# Reading a nanobody's interface with an Enterococcus MazG domain

## The starting interface

The starting design is a nanobody that lays its three binding loops, CDR1 to CDR3, against a mostly helical surface of an Enterococcus MazG nucleotide pyrophosphohydrolase domain-containing protein. All structures and binding effects here are computed, and none has been tested experimentally.

Target: MYQKMSELPQLDTRAVQKAVYQNKVAHHFNVTDVDLEFLLLYGEVGEAVEAYHKKSREELAAELADVAIYLLGMAEILEIDLGAAVNKKMAYNRIRKDHEN

Starting nanobody: QVQLVESGGGLVQAGGSLRLSCAASGSISDIKLRGWYRQAPGKERELVAAIFSRNGLTYYADSVKGRFTISRDNAKNTVYLQMNSLKPEDTAVYYCAAYLRRTQKLYWGQGTQVTVSS

Structure prediction before any mutation:
Amino acid sequence: MYQKMSELPQLDTRAVQKAVYQNKVAHHFNVTDVDLEFLLLYGEVGEAVEAYHKKSREELAAELADVAIYLLGMAEILEIDLGAAVNKKMAYNRIRKDHEN
Amino acid sequence: QVQLVESGGGLVQAGGSLRLSCAASGSISDIKLRGWYRQAPGKERELVAAIFSRNGLTYYADSVKGRFTISRDNAKNTVYLQMNSLKPEDTAVYYCAAYLRRTQKLYWGQGTQVTVSS
């Protein structure tokens, strides 16, 4: 018995993307310099690695949440539906064939 | 609430080297990252290199990888940009920047001119 492709769980990030973006606007944070947002995301990944090695499970979860929030905020700035992109990628990864190169 | 002062710019022949310095004062403990940006005539300001205060993680733009090195001296609250194998395309005003945790904004120095002649 195999799982149908149409039964994969679906992620909807639209409301959270908007909330992250609206918070940035309300606090007059950066919403235009995308290169800076990527740099900050890169830094948060470094914090998550440190948390994995040296901190509690709860602190690691908080750092991973920060990574996700940066991604969600960037997606909204760039007008990308990240949830839809993840859903599409997961469906593709389920059925792809590696022998074709 | 942070002040940044660049130095070390100048005129150099292609293939040469320069070392830029950026001394910080004020709210030093609030700095999350420090970096160097540059702006050539008619172009937008672009990120060149950065270093994160807490873990020392570094970032370099592809155009400068292997030629430029960012480093820090925490005792002097100073970051450096060592620029080797300079090219005419590196000619720009170089700005020191700091990102503060509390305000979540970049703060800028006044800039220092780097001119690379062929």
């Amino acid at each position: 018995m195999y799982q149908k492709m149409s039964e994969l769980p679906q992620l909807d990030t639209r409301a959270v993307q908007k909330a992250v973006y609206q918070n940035k606007v309300a606090h007059h944070f950066n919403v235009t310099d995308v290169d800076l947002e990527f740099l900050l995301l890169y830094g948060e990944v470094g914090e998550a690695v440190e948390a994995y090695h040296k901190k509690s499970r709860e602190e690691l979860a908080a750092e991973l949440a920060d990574v996700a929030i940066y991604l969600l905020g960037m997606a909204e700035i760039l007008e990308i539906d990240l949830g839809a992109a993840v859903n599409k990628k997961m469906a593709y990864n389920r059925i792809r064939k590696d022998h074709e190169n | 609430q942070v002040q940044l002062v660049e130095s070390g710019g100048g005129l150099v022949q292609a293939g040469g080297s320069l070392r830029l310095s950026c001394a910080a004062s004020g709210s030093i403990s609030d700095i999350k990252l420090r970096g160097w940006y540059r702006q050539a005539p008619g172009k937008e300001r672009e990120l060149v290199a950065a270093i994160f205060s807490r873990n020392g993680l570094t970032y370099y733009a592809d155009s400068v990888k292997g030629r430029f090195t960012i480093s820090r001296d925490n005792a002097k609250n100073t970051v450096y940009l060592q620029m080797n194998s300079l090219k005419p395309e590196d000619t720009a005003v170089y700005y020191c920047a700091a990102y503060l945790r509390r305000t979540q904004k970049l703060y800028w120095g006044q800039g220092t001119q780097v001119t690379v002649s062929s």

Numbering runs sequentially along each chain, without an antibody scheme. The binder's L33, L47, A50, F52 and Y59 gather around the target's L39. In CDR3, Y99, Q104 and L106 rest on the target's L40, F29 and L36, respectively. The binder's K32 forms a salt bridge with target E44, and its R54 pairs with target E47 and E50.

Each round edits the binder in the current lead, the best design so far, and is judged against that lead.

## The loops along the target's helical face

Should F52V, Y99V and Q104Y go into affinity maturation? No; they seem to undermine predicted binding badly. In the lead, F52 in CDR2 covers target L39, Y42 and G43, while Y99 covers target L40. The variant has no reliable pose, perhaps because valines are too short to replace these rings.

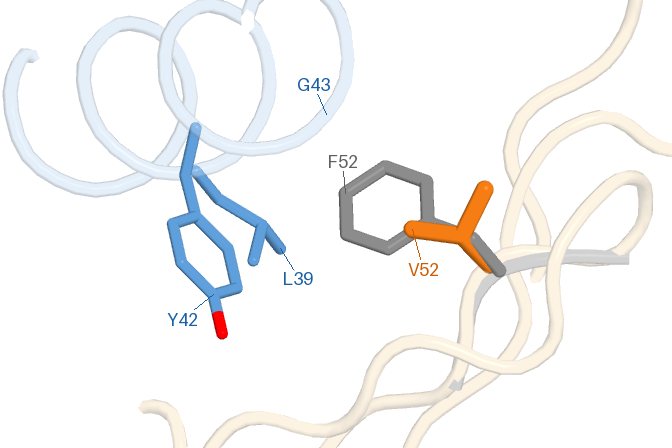
F52V is overlaid on the earlier pose near target L39, Y42 and G43, with the old side chain gray, the new one orange and target residues blue. Dashes in these pictures mark polar contacts in a single prediction; the text counts only contacts that most of the models share.

Up, down or flat: binding after L57A, Y99F and Q104R? Up, the prediction says, and this becomes the current lead. A57 in CDR2 only grazes target Y42, while F99 and R104 keep their predecessors' contacts with target L40 and F29. Losing a hydroxyl beside a leucine and adding positive charge near an acidic surface could both help, but neither is tested alone.

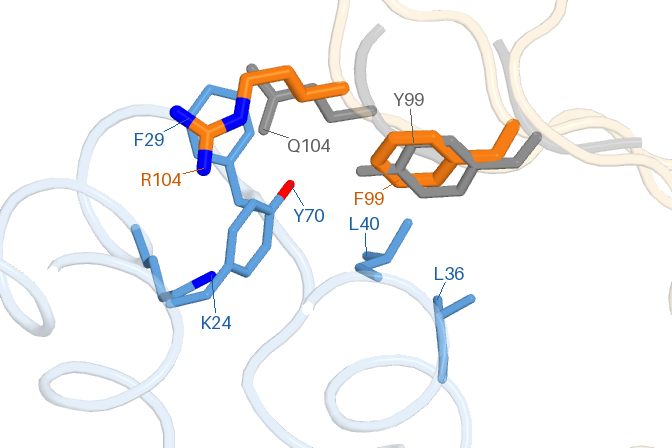
Y99F and Q104R are shown with target F29, L36 and L40.

Do F52H, F99V and L106K leave affinity intact? No, predicted affinity drops sharply, and no dependable pose emerges. All three original side chains lie on target leucines: L39, L40 and L36. A more polar ring, a shorter side chain and a charge probably make poor substitutes there.

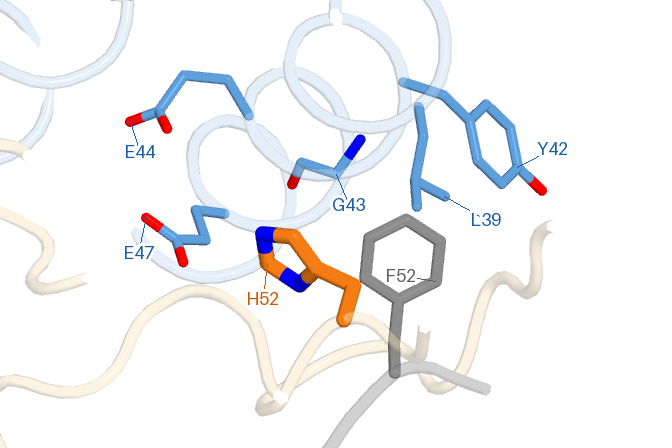
F52H is shown near target L39, Y42 and G43.

Should K32N, N55D and K105H be adopted? Yes; they seem to boost modeled binding, and all join the current lead. N32 in CDR1 gives up salt bridges to target E44 and E47, but the binder's R101 and R54 pick up those partners. D55 in CDR2 gains a hydrogen bond to target Y42, and H105 in CDR3 stays against target H28 and F29. The new bond and rearranged charge pairs may share the credit.

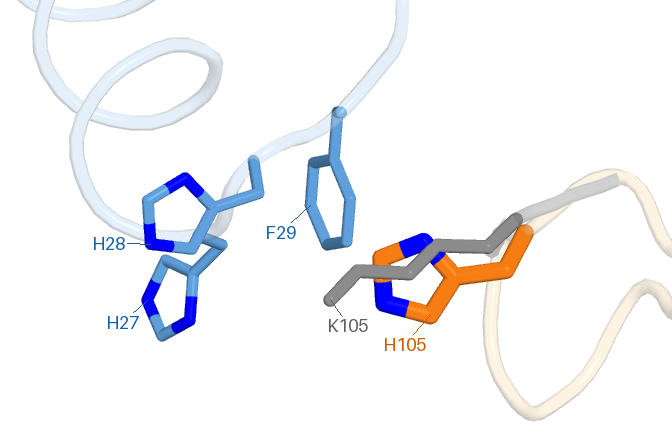
K105H is shown beside target H27, H28 and F29.

## The acidic patch and its neighbors

Is binding up, down or flat after N32D, F52Y and R101Y? Down, by prediction. R101 in CDR3 pairs with target E44, E63 and D66; tyrosine trades those salt bridges for packing and backbone hydrogen bonds. D32 brings negative charge close to target E47. Y52 adds a hydrogen bond to the backbone of target L39, but the poorer charge match probably outweighs it.

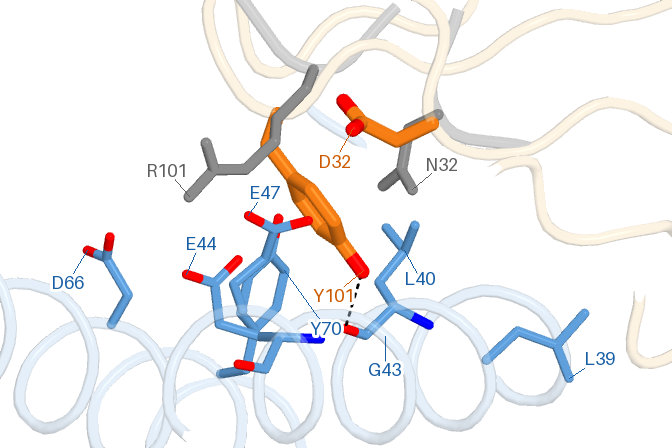
R101Y and N32D are shown with target L40, E44, E47 and D66.

Does affinity survive L33F, F52L and F99I? No, it is predicted to fall steeply. F33 in CDR1 shifts from target L39 to L36, L52 holds only target Y42, and I99 touches target L36 and L40. Every replacement is hydrophobic, yet two of them let go of target L39, suggesting that shape matters too.

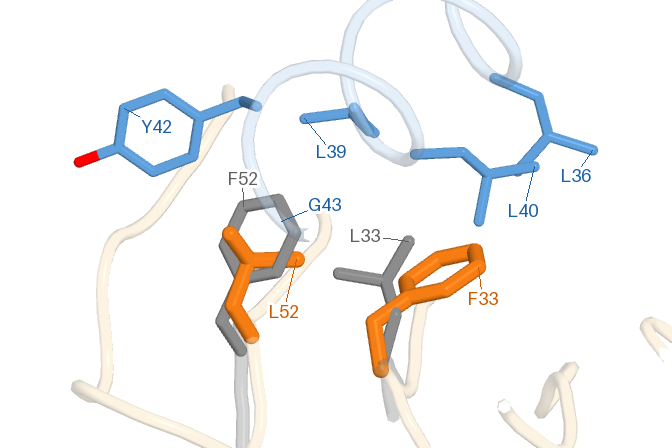
F52L and L33F are shown around target L36, L39 and Y42.

Should A57V go forward? It is optional; predicted binding seems unaffected, and the current lead keeps alanine. Both side chains lie against target Y42, so the extra bulk apparently adds little.

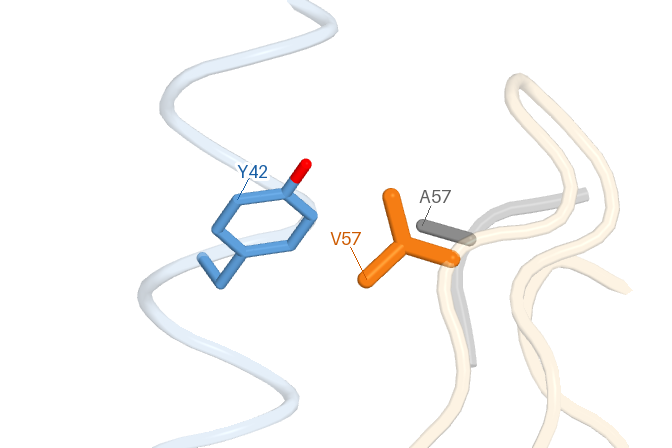
A57V is shown next to target Y42.

Up, down or flat after R54A, F99Y and H105L? Far down, in the model. Alanine in CDR2 keeps contact with target G46 but loses the salt bridges to target E47 and E50, a likely cost. L105 keeps target F29 but releases H28. Y99 gains a hydrogen bond to target Y70, which does not rescue the combination.

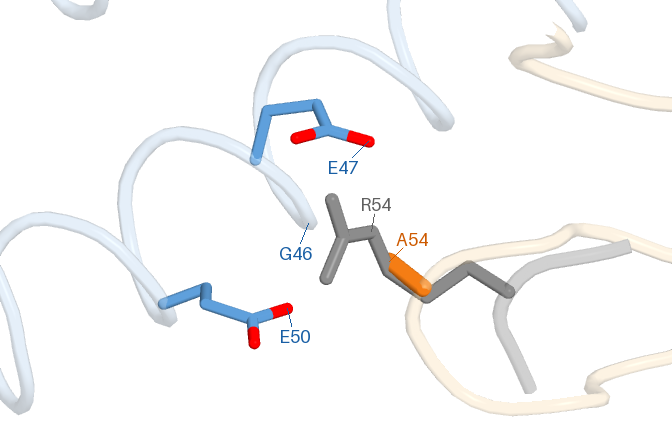
R54A is shown with target G46, E47 and E50.

Do F99Y, R101E and H105R leave binding intact? No, expected affinity drops. E101 faces target E44 and E47 with the same charge, so repulsion probably replaces attraction. R105 swaps packing on target H28 and F29 for a hydrogen bond to the backbone of target H27, while Y99 stays on target L40.

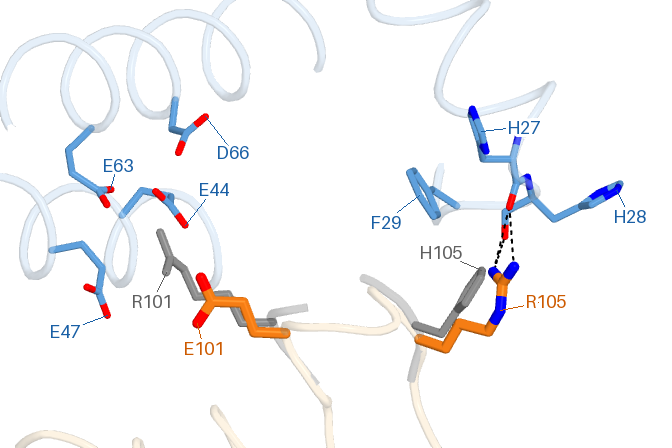
R101E and H105R are shown with target H27, H28, F29, E44 and E47.

Should F99Y, R101T and H105F be taken up? No; they seem to weaken predicted binding greatly. F105 preserves the packing on target H28 and F29, and Y99 again bonds to target Y70, but T101 makes no lasting contact. The lost salt bridges are a plausible cause, though the contacts do not explain why this fares worse than the charge reversal.

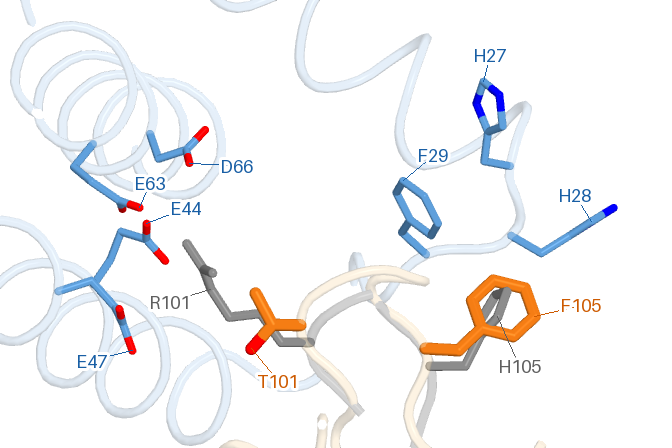
H105F and R101T are shown with target H28, F29, E44, E63 and D66.

Which way does binding go after R101L alone: up, down or flat? Down, as computed. Leucine settles against target L40 and G43 and leaves the acidic cluster. The binder's N32 gains a hydrogen bond to target E47 and its R104 pairs with target D66, without making up the loss. This single edit shows that the model prefers arginine here, most likely for its charge and reach.

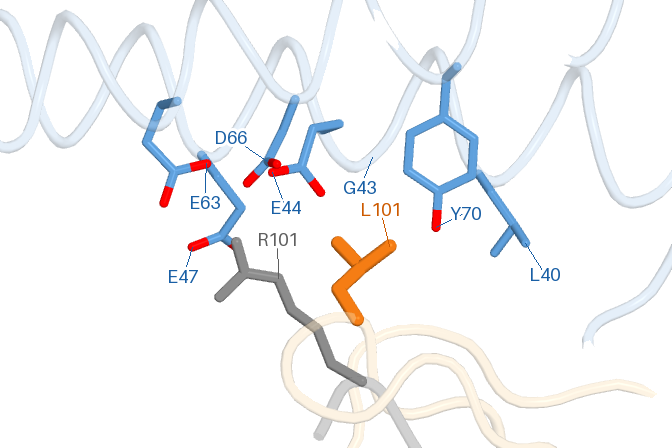
R101L is shown among target L40, G43, E44, E63 and D66.

## Around the target's L39 and Y42

Do L33V, F52Y and R104N preserve affinity? No, predicted affinity falls a long way. The shorter V33 leaves target L39 and just brushes L40. Y52 again bonds to the backbone of target L39, and N104 stays on target F29, now uncharged. The binder's R54 also loses target E47, so the damage may extend beyond the edited sites.

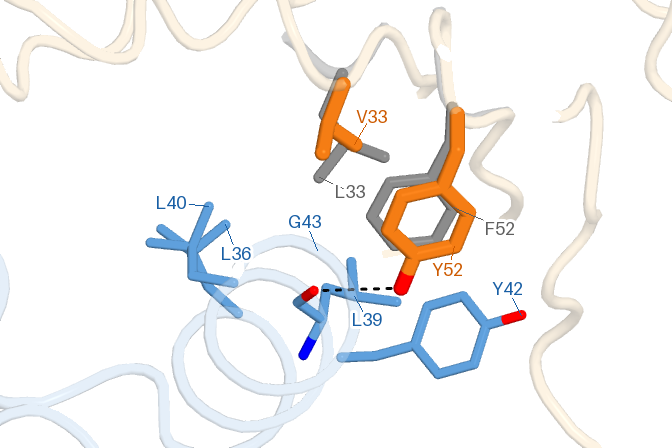
F52Y and L33V are shown around target L39, L40 and Y42.

Should L33R, D55L and Y59W be carried forward? No; modeled binding suffers severely, with no trustworthy pose. In the lead, L33 and CDR2's Y59 both touch target L39, where a charge or a larger ring may fit badly. Leucine also cannot make D55's hydrogen bond to target Y42.

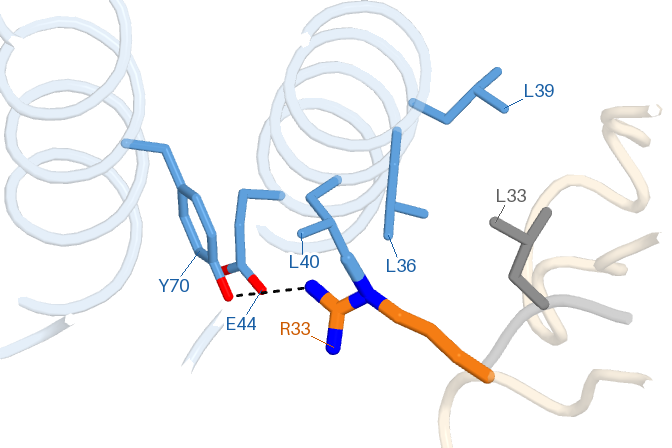
L33R is shown near target L36, L39 and L40.

Up, down or flat: binding after F52M? Up, by prediction, and methionine enters the current lead. It touches target L39 and Y42 just as phenylalanine does, while the binder's L33 gains packing on target L36 and its D55 on target Y42. A long, flexible, unbranched side chain may let its neighbors settle closer.

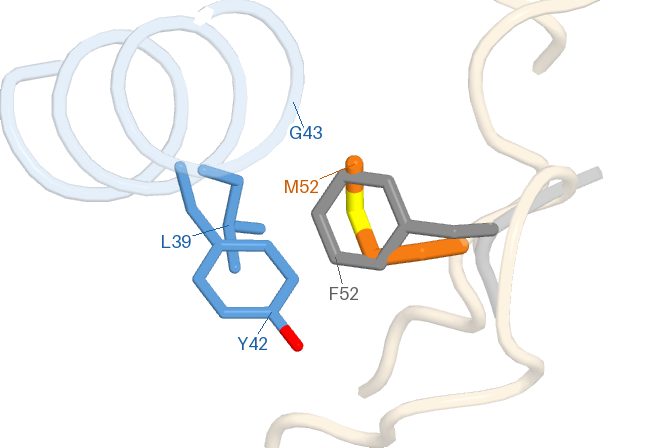
F52M is shown with target L39, Y42 and G43.

Is affinity intact after L33Y, R54H and F99W? No, it is predicted to plunge, and the model finds no convincing pose. Larger rings may crowd target L36, L39 and L40, where L33 and F99 sit in the lead. Histidine, short and mostly neutral, is unlikely to reproduce R54's salt bridges to target E47 and E50.

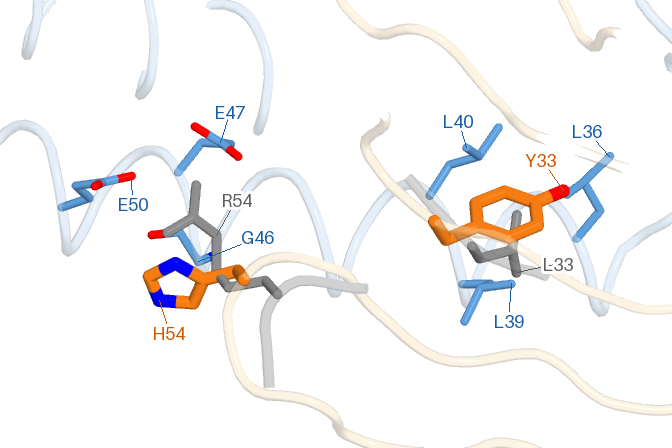
R54H and L33Y are shown with target L36, L39, E47 and E50.

Should Y59S, R104L and L106I go into affinity maturation? No; they seem to undermine predicted binding heavily, leaving the pose uncertain. In the lead, Y59 hydrogen-bonds to target D35 and covers L39, probably beyond serine's reach. Leucine cannot keep R104's salt bridge to target D66, and isoleucine changes the shape offered to target L36. Their separate costs are unknown.

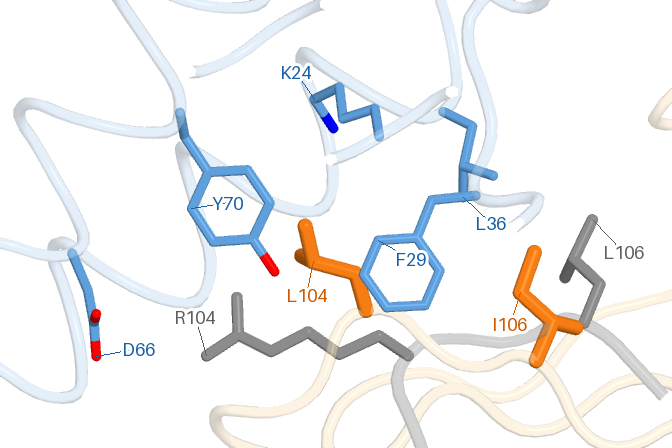
R104L and L106I are shown with target F29, L36 and D66.

Is binding up, down or flat with M52S, R54Y and R104K? Far down, in the prediction. S52 keeps target Y42 but loses L39. Y54 lies on target Y42 and G46 without the salt bridges to E47 and E50. K104 stays on target F29 but misses D66, despite keeping its charge. New CDR1 contacts with target L40 apparently cannot compensate.

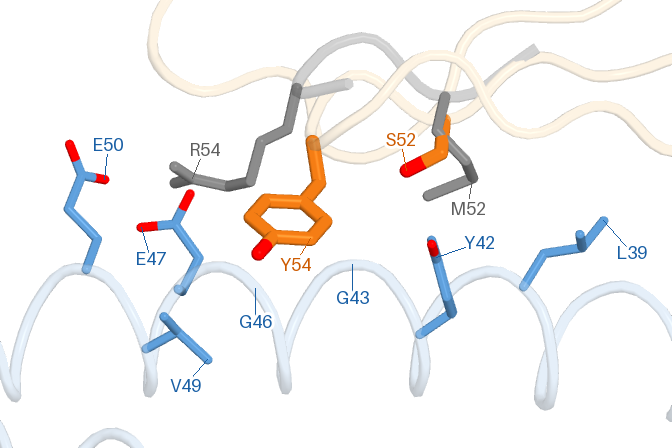
R54Y and M52S are shown with target L39, Y42, G46, E47 and E50.

Do L33M, D55E and F99G leave affinity intact? No, computed affinity drops sharply, with no credible pose. Glycine removes the ring that covers target L40, the most obvious suspect. Methionine may also alter the fit at target L36 and L39, and the longer glutamate may misplace the hydrogen bond to target Y42.

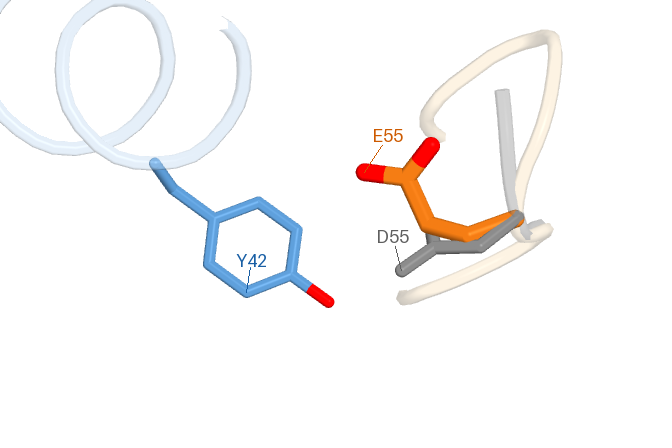
D55E is overlaid on the earlier pose beside target Y42.

## The whole interface

The best design overall is the lead established by F52M, carrying K32N, F52M, N55D, L57A, Y99F, Q104R and K105H. Its predicted binding is far better than that of the start, although the modeled interface is only moderately confident.

Final nanobody: QVQLVESGGGLVQAGGSLRLSCAASGSISDINLRGWYRQAPGKERELVAAIMSRDGATYYADSVKGRFTISRDNAKNTVYLQMNSLKPEDTAVYYCAAFLRRTRHLYWGQGTQVTVSS

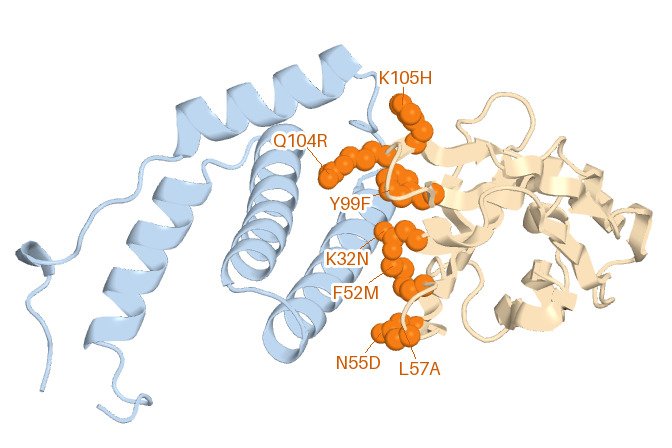
The final complex shows the target in pale blue and the binder in pale orange, with side chains that differ from the start as orange spheres.

What does this target want from a binder? The predictions favor well-fitted hydrophobic cover for its L36, L39 and L40, supplied by the binder's L33, M52, Y59, F99 and L106. Methionine beats phenylalanine at 52 in a direct comparison, while support for the others comes from their contacts and from combined edits.

They also favor long, positive side chains facing the target's acids: binder R54 toward E47 and E50, R101 toward E44, E63 and D66, and R104 toward D66. The evidence is cleanest for R101. Positive charge is not needed everywhere, since the lead improves in the round that removes the lysines at 32 and 105.

Around these contacts, the favored binder offers hydrogen bonds from D55 to target Y42, Y59 to target D35 and framework Y37 to target D33. Its H105 rests on target H28 and F29, and either alanine or valine serves at 57. The predictions argue against acids facing the acidic patch, giving up the arginines, and putting charged, much smaller or much bulkier side chains over the target's leucines.